# Substitutions in a minibinder against a phage protein from Nocardioides simplex

Target phage protein: MSDVKVIDLLSESYAERLDVLWRAVDEAAKNEDRLAGSEAASGRTLDEGISDSVRLAEQYEALRAEAIEDAKANRRHVEMRLERKAWRELKEKHPPRVGDEYAKEDVDSDRAAGLNVDTASDDLLYAAIQVPEFSSRAAFDEWADKLTNGQFTTLTFAAWEHANRARFNPKALPASLTRSSATN

Starting binder: MTREEALEEIGRAADFLYALIRKYLIKDDGDKREALRVFIDFMSRRFPGFDDDEIIRAMEAKL

All structures and effects described here are computed predictions, plausible but not verified by experiment.

## Leu17 to Gly

The first candidate changes Leu17 to Gly in the binder's first helix, and it scores below the starting design. Leucine rests against the target's aromatic Phe157, whereas the glycine variant cannot be placed on the target with confidence. Glycine offers no side chain to cover the ring and also tends to destabilize helices, so either effect could be responsible. The starting design remains the running best.

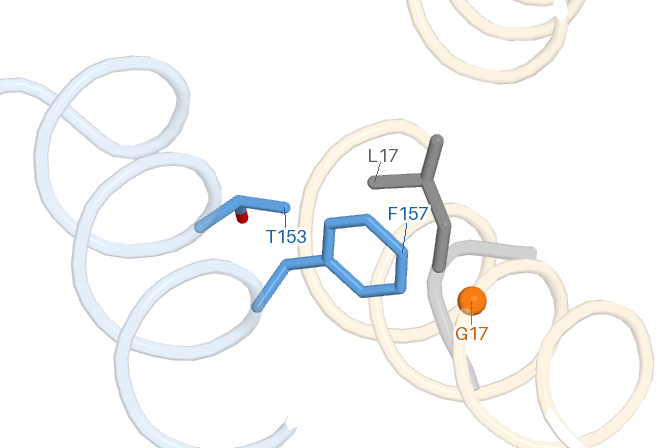
Binder Leu17 to Gly beside target Thr153 and Phe157, with the old side chain in gray, the new residue in orange and target residues in blue. These views use one predicted model apiece and draw its polar contacts as dashes; the text follows the consensus of the predictions, so the two can differ.

## Phe16 to Tyr

Changing Phe16 to Tyr, also in the first helix, is predicted to improve binding greatly. Phenylalanine lies among the target's Ala113, Val117, Thr156, Phe157 and Trp160, and tyrosine keeps all of these neighbors except Thr156. Elsewhere, binder Glu9 gains a salt bridge to target Arg167 and a contact with Phe168, although binder Arg12 now sits near the like charge of Arg167.

Tyrosine preserves the ring that suits this largely nonpolar patch. Its added hydroxyl has no evident hydrogen-bond partner, so the local contacts do not explain the size of the gain. This candidate becomes the running best.

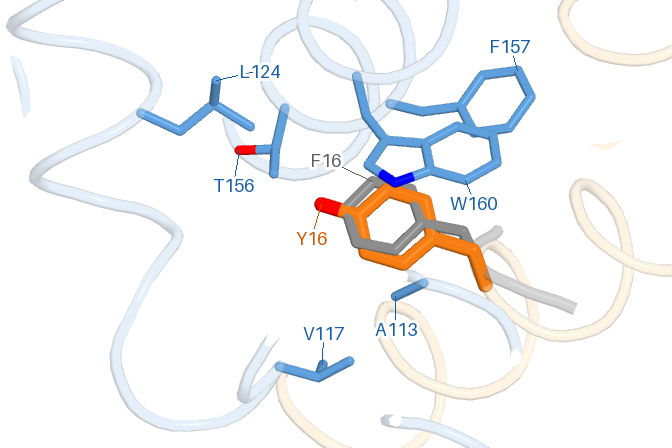
Binder Phe16 to Tyr among target Ala113, Val117, Phe157 and Trp160.

## Glu9 to Met, Phe42 to His and Arg46 to Leu

This candidate combines Glu9 to Met in the first helix with Phe42 to His and Arg46 to Leu in the second. It comes out far behind in the prediction and is discarded.

In the running best, Glu9 and Arg46 form salt bridges with target Arg167 and Glu161, respectively, while Phe42 lies against target Lys5, Ile7, Phe157, Ala158 and Glu161. The candidate has no reliable bound arrangement. Removing both charges while making a well-packed ring more polar is a plausible cause, but the individual effects cannot be separated.

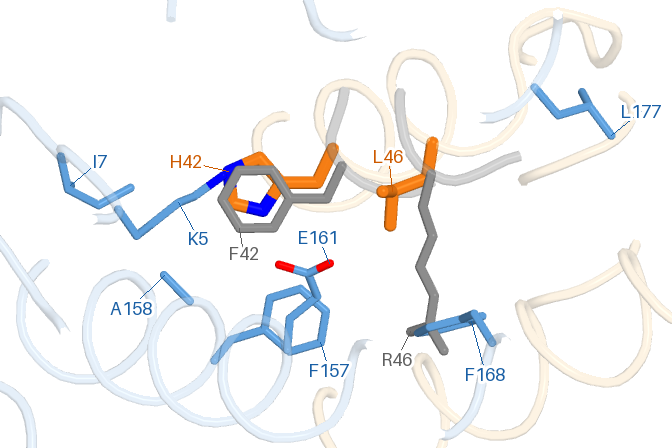
Binder Phe42 to His and Arg46 to Leu near target Lys5, Phe157, Glu161 and Phe168.

## Lys23 to Arg

The substitution of Lys23 to Arg, late in the binder's first helix, is strongly disfavored by the calculation. Both side chains lie against target Asp118, form a salt bridge with it and donate a hydrogen bond to its backbone. Arginine has a broader charged group, but the unchanged contacts leave the loss unexplained. Lys23 stays.

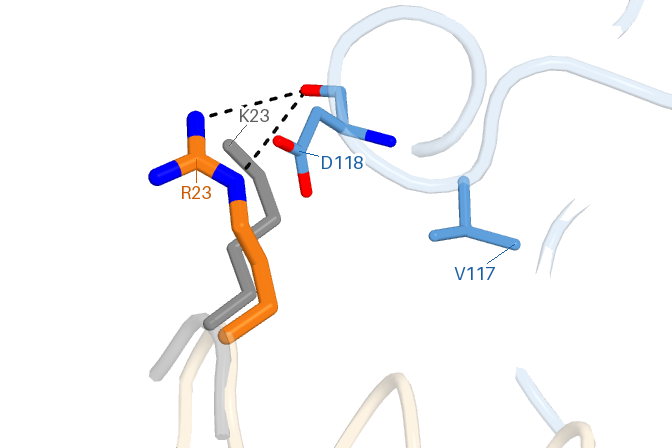
Binder Lys23 to Arg beside target Val117 and Asp118.

## Met1 to Ile, Arg12 to His and Leu20 to Phe

With Met1 to Ile at the binder's amino terminus, and Arg12 to His and Leu20 to Phe in its first helix, the candidate scores far below the running best and is dropped.

Before the change, Met1 touches target Phe168, Arg12 is near target Arg167, and Leu20 fits against target Thr153, Thr156 and Phe157. Afterward, the binder's position is uncertain. A rigid phenyl ring may be too bulky for the space leucine fills, though the other substitutions could also contribute.

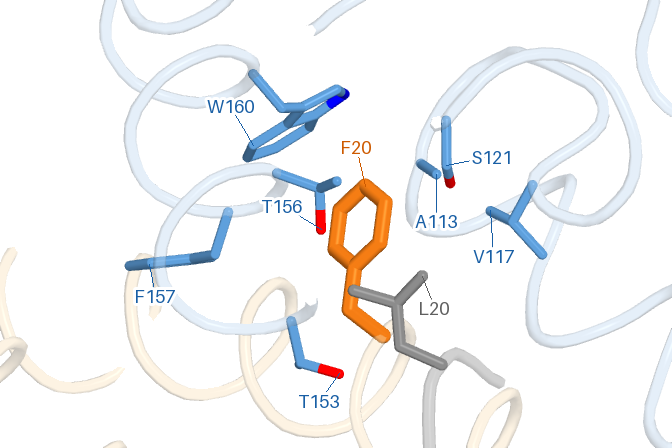
Binder Leu20 to Phe with target residues including Thr153, Thr156 and Phe157.

## Arg46 to His

Arg46 to His, in the binder's second helix, is predicted to impair binding severely. Arginine forms a salt bridge with target Glu161, hydrogen-bonds to the backbone of Asn164, and contacts Arg165 and Phe168. Histidine manages only a hydrogen bond to Glu161 and contact with Arg165. The binder also shifts, bringing its Arg45 near the like-charged target Lys5.

Being shorter and mostly neutral, histidine probably lacks the reach and charge this site rewards. Arg46 is retained.

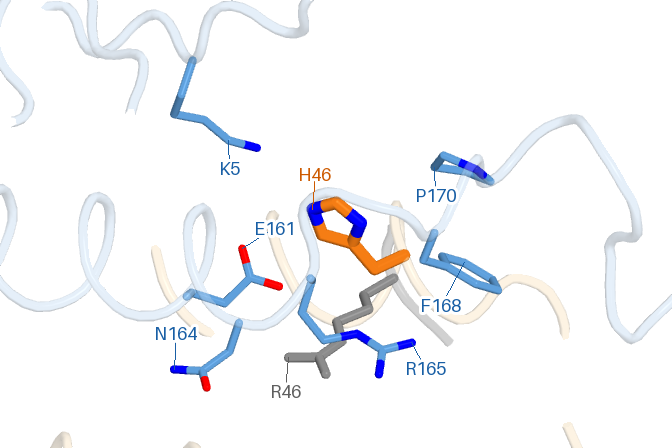
Binder Arg46 to His near target Glu161, Asn164, Arg165 and Phe168.

## Asp15 to Ile

A candidate carrying Asp15 to Ile in the first helix scores about level with the running best. Aspartate touches target Ala112, and isoleucine reaches Ser109 as well. The extra contact brings no clear advantage, so the running best is unchanged.

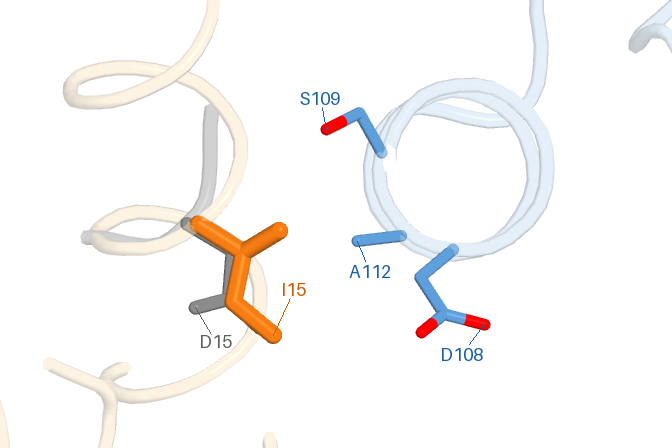
Binder Asp15 to Ile beside target Asp108, Ser109 and Ala112.

## Arg12 to Tyr and Phe42 to Ile

Pairing Arg12 to Tyr in the first helix with Phe42 to Ile in the second gives a candidate that is inferior by the score. Tyrosine removes the positive charge near target Arg167 and settles against Ala112. Isoleucine keeps the contacts with target Phe157, Ala158 and Glu161 but loses Lys5 and Ile7. The lost packing may matter, yet either substitution could be at fault, and the pair is set aside.

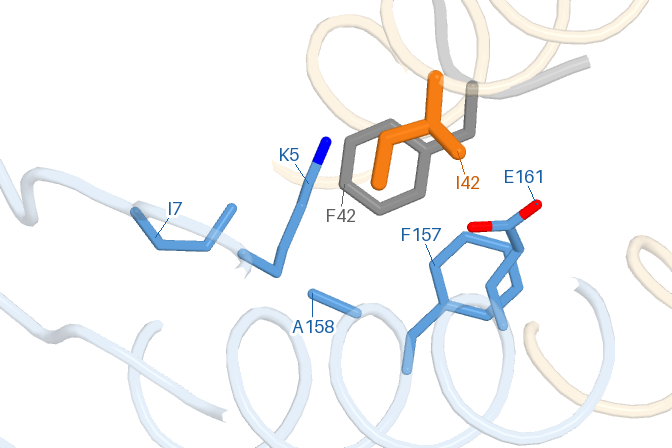
Binder Phe42 to Ile among target Lys5, Ile7, Phe157, Ala158 and Glu161.

## Gly30 to Arg and Phe42 to Ile

Gly30 to Arg and Phe42 to Ile, both in the binder's second helix, together come out ahead in the prediction. Glycine makes no consistent contact with the target, while arginine reaches target Glu12. Ile42 lies against target Lys5, Phe157, Ala158 and Glu161, giving up only Ile7. Binder Glu9 loses its contact with target Phe168.

A positive side chain beside a glutamate, and a better helix former than glycine, could account for the gain, although Arg30 is not tested alone. Both substitutions enter the running best.

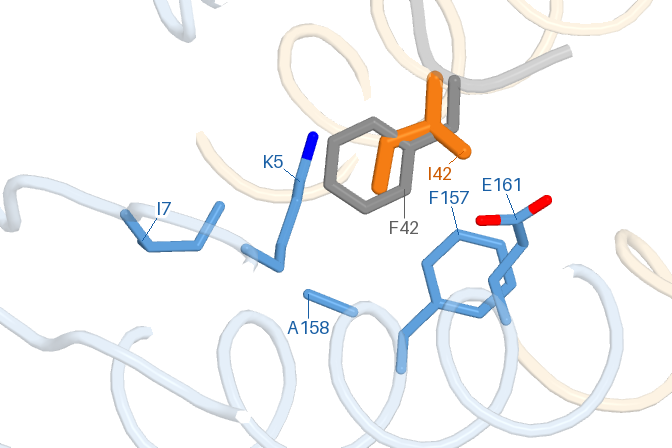
Binder Phe42 to Ile, shown with target Lys5, Ile7, Phe157, Ala158 and Glu161.

## Tyr16 to Phe and Tyr24 to Phe

Tyr16 to Phe combined with Tyr24 to Phe, each of which removes a hydroxyl from the binder's first helix, is strongly disfavored by the calculation. Phe16 touches the same target residues as Tyr16. Phe24 still contacts target Asn149 and Phe152 and keeps its backbone hydrogen bond to Asn149, but the hydrogen bond to target Ser121 disappears. Binder Glu9 regains contact with target Phe168.

The broken hydrogen bond is the most visible cost, but it need not be the main one. Both tyrosines stay.

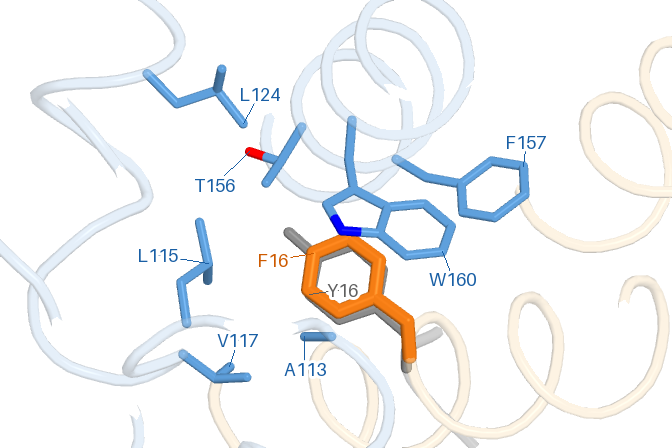
Binder Tyr16 to Phe among target Ala113, Val117, Phe157 and Trp160.

## Asp15 to Gln and Tyr16 to Trp

Changing the first-helix neighbors Asp15 to Gln and Tyr16 to Trp leaves the candidate far inferior by the score. Aspartate only grazes target Ala112, and glutamine grazes both Ser109 and Ala112. Tryptophan keeps the partners of tyrosine and adds target Thr156.

The larger ring may fit less well, or may fail to replace the hydroxyl, though an effect of glutamine cannot be excluded. Neither substitution is kept.

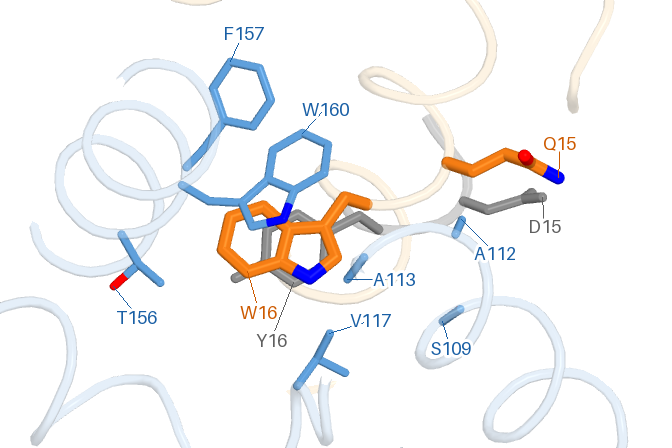
Binder Tyr16 to Trp and Asp15 to Gln near target Ser109, Ala112, Thr156 and Trp160.

## Asp15 to Glu and Arg22 to His

Together, Asp15 to Glu and Arg22 to His in the first helix are predicted to impair binding greatly, and the running best stands. Either acid at binder position 15 merely brushes target Ala112. Arg22 forms a salt bridge with target Glu105 and a hydrogen bond with Ser109, whereas histidine holds no lasting contact.

Elsewhere, binder Ala19 meets target Ser109, binder Lys23 gains a hydrogen bond to the backbone of target Val117, and binder Arg12 leaves target Ala112. Losing the Arg22 interactions is a tempting explanation, but a paired change cannot establish it.

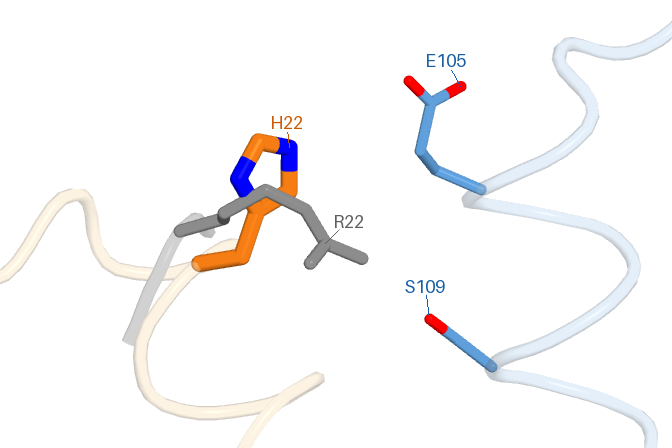
Binder Arg22 to His beside target Glu105 and Ser109.

## Tyr16 to Phe

Made alone, Tyr16 to Phe scores far below the running best. Both rings contact target Ala113, Val117, Phe157 and Trp160, so the contacts do not reveal why the hydroxyl matters. The result does agree with the earlier gain from tyrosine, and it shows that this substitution could suffice to explain the loss when both tyrosines are replaced. The binder keeps Tyr16.

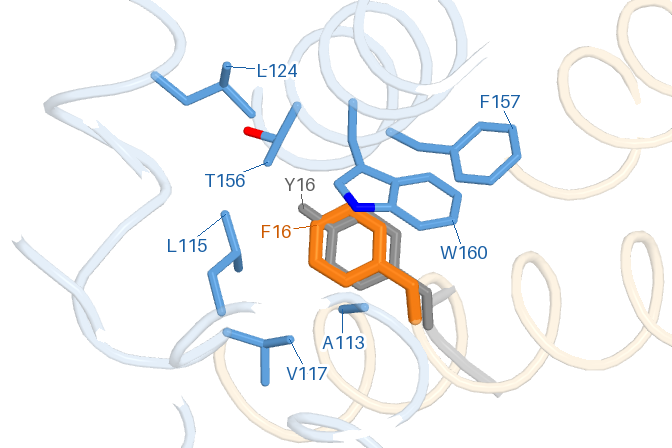
Binder Tyr16 to Phe with target residues including Leu115, Val117, Leu124 and Trp160.

## Asp15 to Ile, Asp31 to Gln and Ala35 to Thr

This candidate joins Asp15 to Ile in the first helix with Asp31 to Gln and Ala35 to Thr in the second, and it is favored by the calculation. Ile15 makes fuller contact with target Ala112. Where Asp31 simply rests against target Gly150, Gln31 hydrogen-bonds to its backbone. Ala35 lightly touches target Thr154, and Thr35 extends that light contact to Gly150 and Thr153.

Binder Arg12 also trades packing against target Ala112 for a hydrogen bond to its backbone, and binder Arg30 shifts its packing from target Glu12 to Ala15 and Asp19. Because Ile15 alone makes little difference in an earlier background, the gain may come from the second helix or from the combination. All three substitutions pass into the running best.

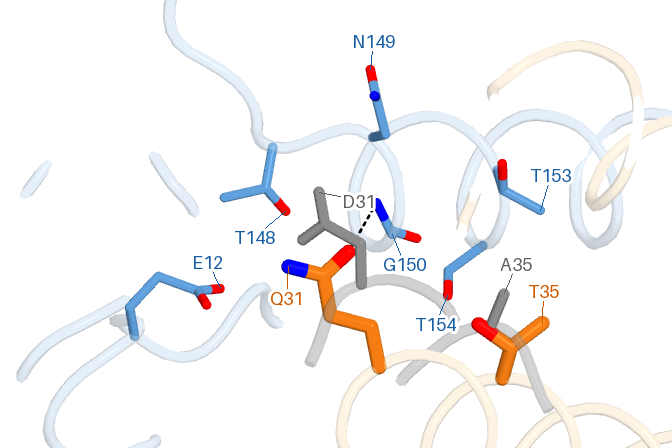
Binder Asp31 to Gln and Ala35 to Thr near target Gly150, Thr153 and Thr154.

## Arg22 to His

On its own, Arg22 to His in the binder's first helix comes out about even in the prediction. Histidine again loses the salt bridge to target Glu105 and the hydrogen bond to Ser109, so these appear dispensable here, perhaps because water competes for the same groups. The earlier loss alongside Glu15 may therefore reflect the glutamate, the pairing or the different background. With no gain to carry forward, Arg22 stays.

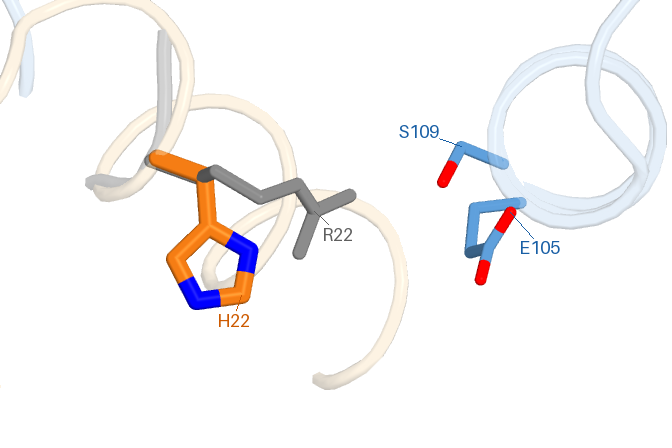
Binder Arg22 to His, shown with target Glu105 and Ser109.

## Arg12 to Lys, Lys23 to Arg and Val38 to Ala

Arg12 to Lys and Lys23 to Arg in the first helix, with Val38 to Ala in the second, leave predicted binding about unchanged. Lys12 only skims target Ala112, losing the backbone hydrogen bond, and Ala38 retains little of valine's contact with target Thr154. Binder Arg23 reproduces the interactions of lysine with target Asp118.

The contacts do not explain why binder Arg23 is tolerated here after its large earlier penalty; its effect seems to depend on the surrounding sequence. The running best is unchanged.

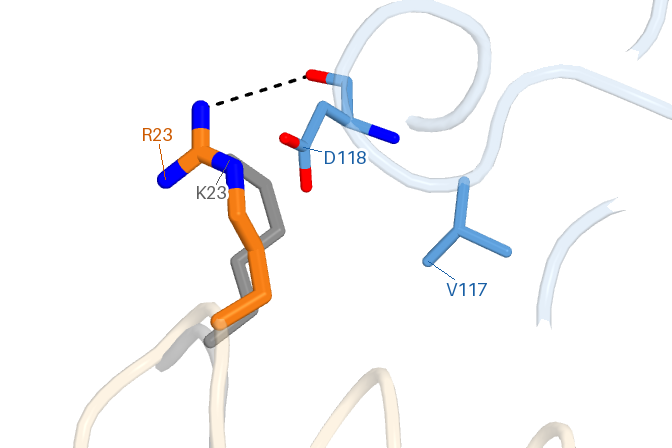
Binder Lys23 to Arg, shown with target Val117 and Asp118.

## The resulting design

The best design overall carries Asp15 to Ile, Phe16 to Tyr, Gly30 to Arg, Asp31 to Gln, Ala35 to Thr and Phe42 to Ile. It scores far above the starting design, and its interface is predicted with confidence.

Final binder: MTREEALEEIGRAAIYLYALIRKYLIKDDRQKRETLRVFIDIMSRRFPGFDDDEIIRAMEAKL

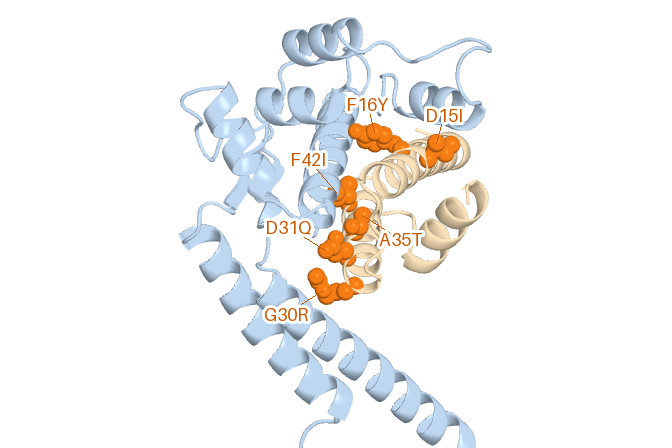
The whole final complex, with the target in pale blue, the binder in pale orange and side chains that differ from the start as orange spheres.

## What the predictions favor against this target

The predictions favor a largely nonpolar binder face over the target helix bearing Thr153, Phe157 and Trp160. Binder Ala13, Tyr16, Leu17, Leu20, Phe39 and Ile42 all converge on target Phe157. The clearest preference is for tyrosine over phenylalanine at position 16. Leucine is preferred to glycine at 17, and position 42 accommodates phenylalanine or, alongside Arg30, isoleucine.

Around this core, the favored design meets the target's acidic residues with positive side chains. Single substitutions support binder Arg46 opposite target Glu161 and, depending on context, Lys23 opposite target Asp118. Binder Arg30, which forms a salt bridge with target Glu12 in the final complex, and Gln31, bonded to the backbone of target Gly150, are supported only in combinations. Binder Tyr24 hydrogen-bonds to target Ser121, and binder Arg33 and Arg37 pair with target Asp19, but none is tested individually. Positions 12, 22 and 38 appear more tolerant in the final background.

The binder substitutions to avoid, by these predictions, are phenylalanine at 16, glycine at 17 and histidine at 46, with arginine at 23 a risk. Tryptophan at 16, phenylalanine at 20, histidine at 42 and leucine at 46 also warrant caution, although each is disfavored only in the company of other changes.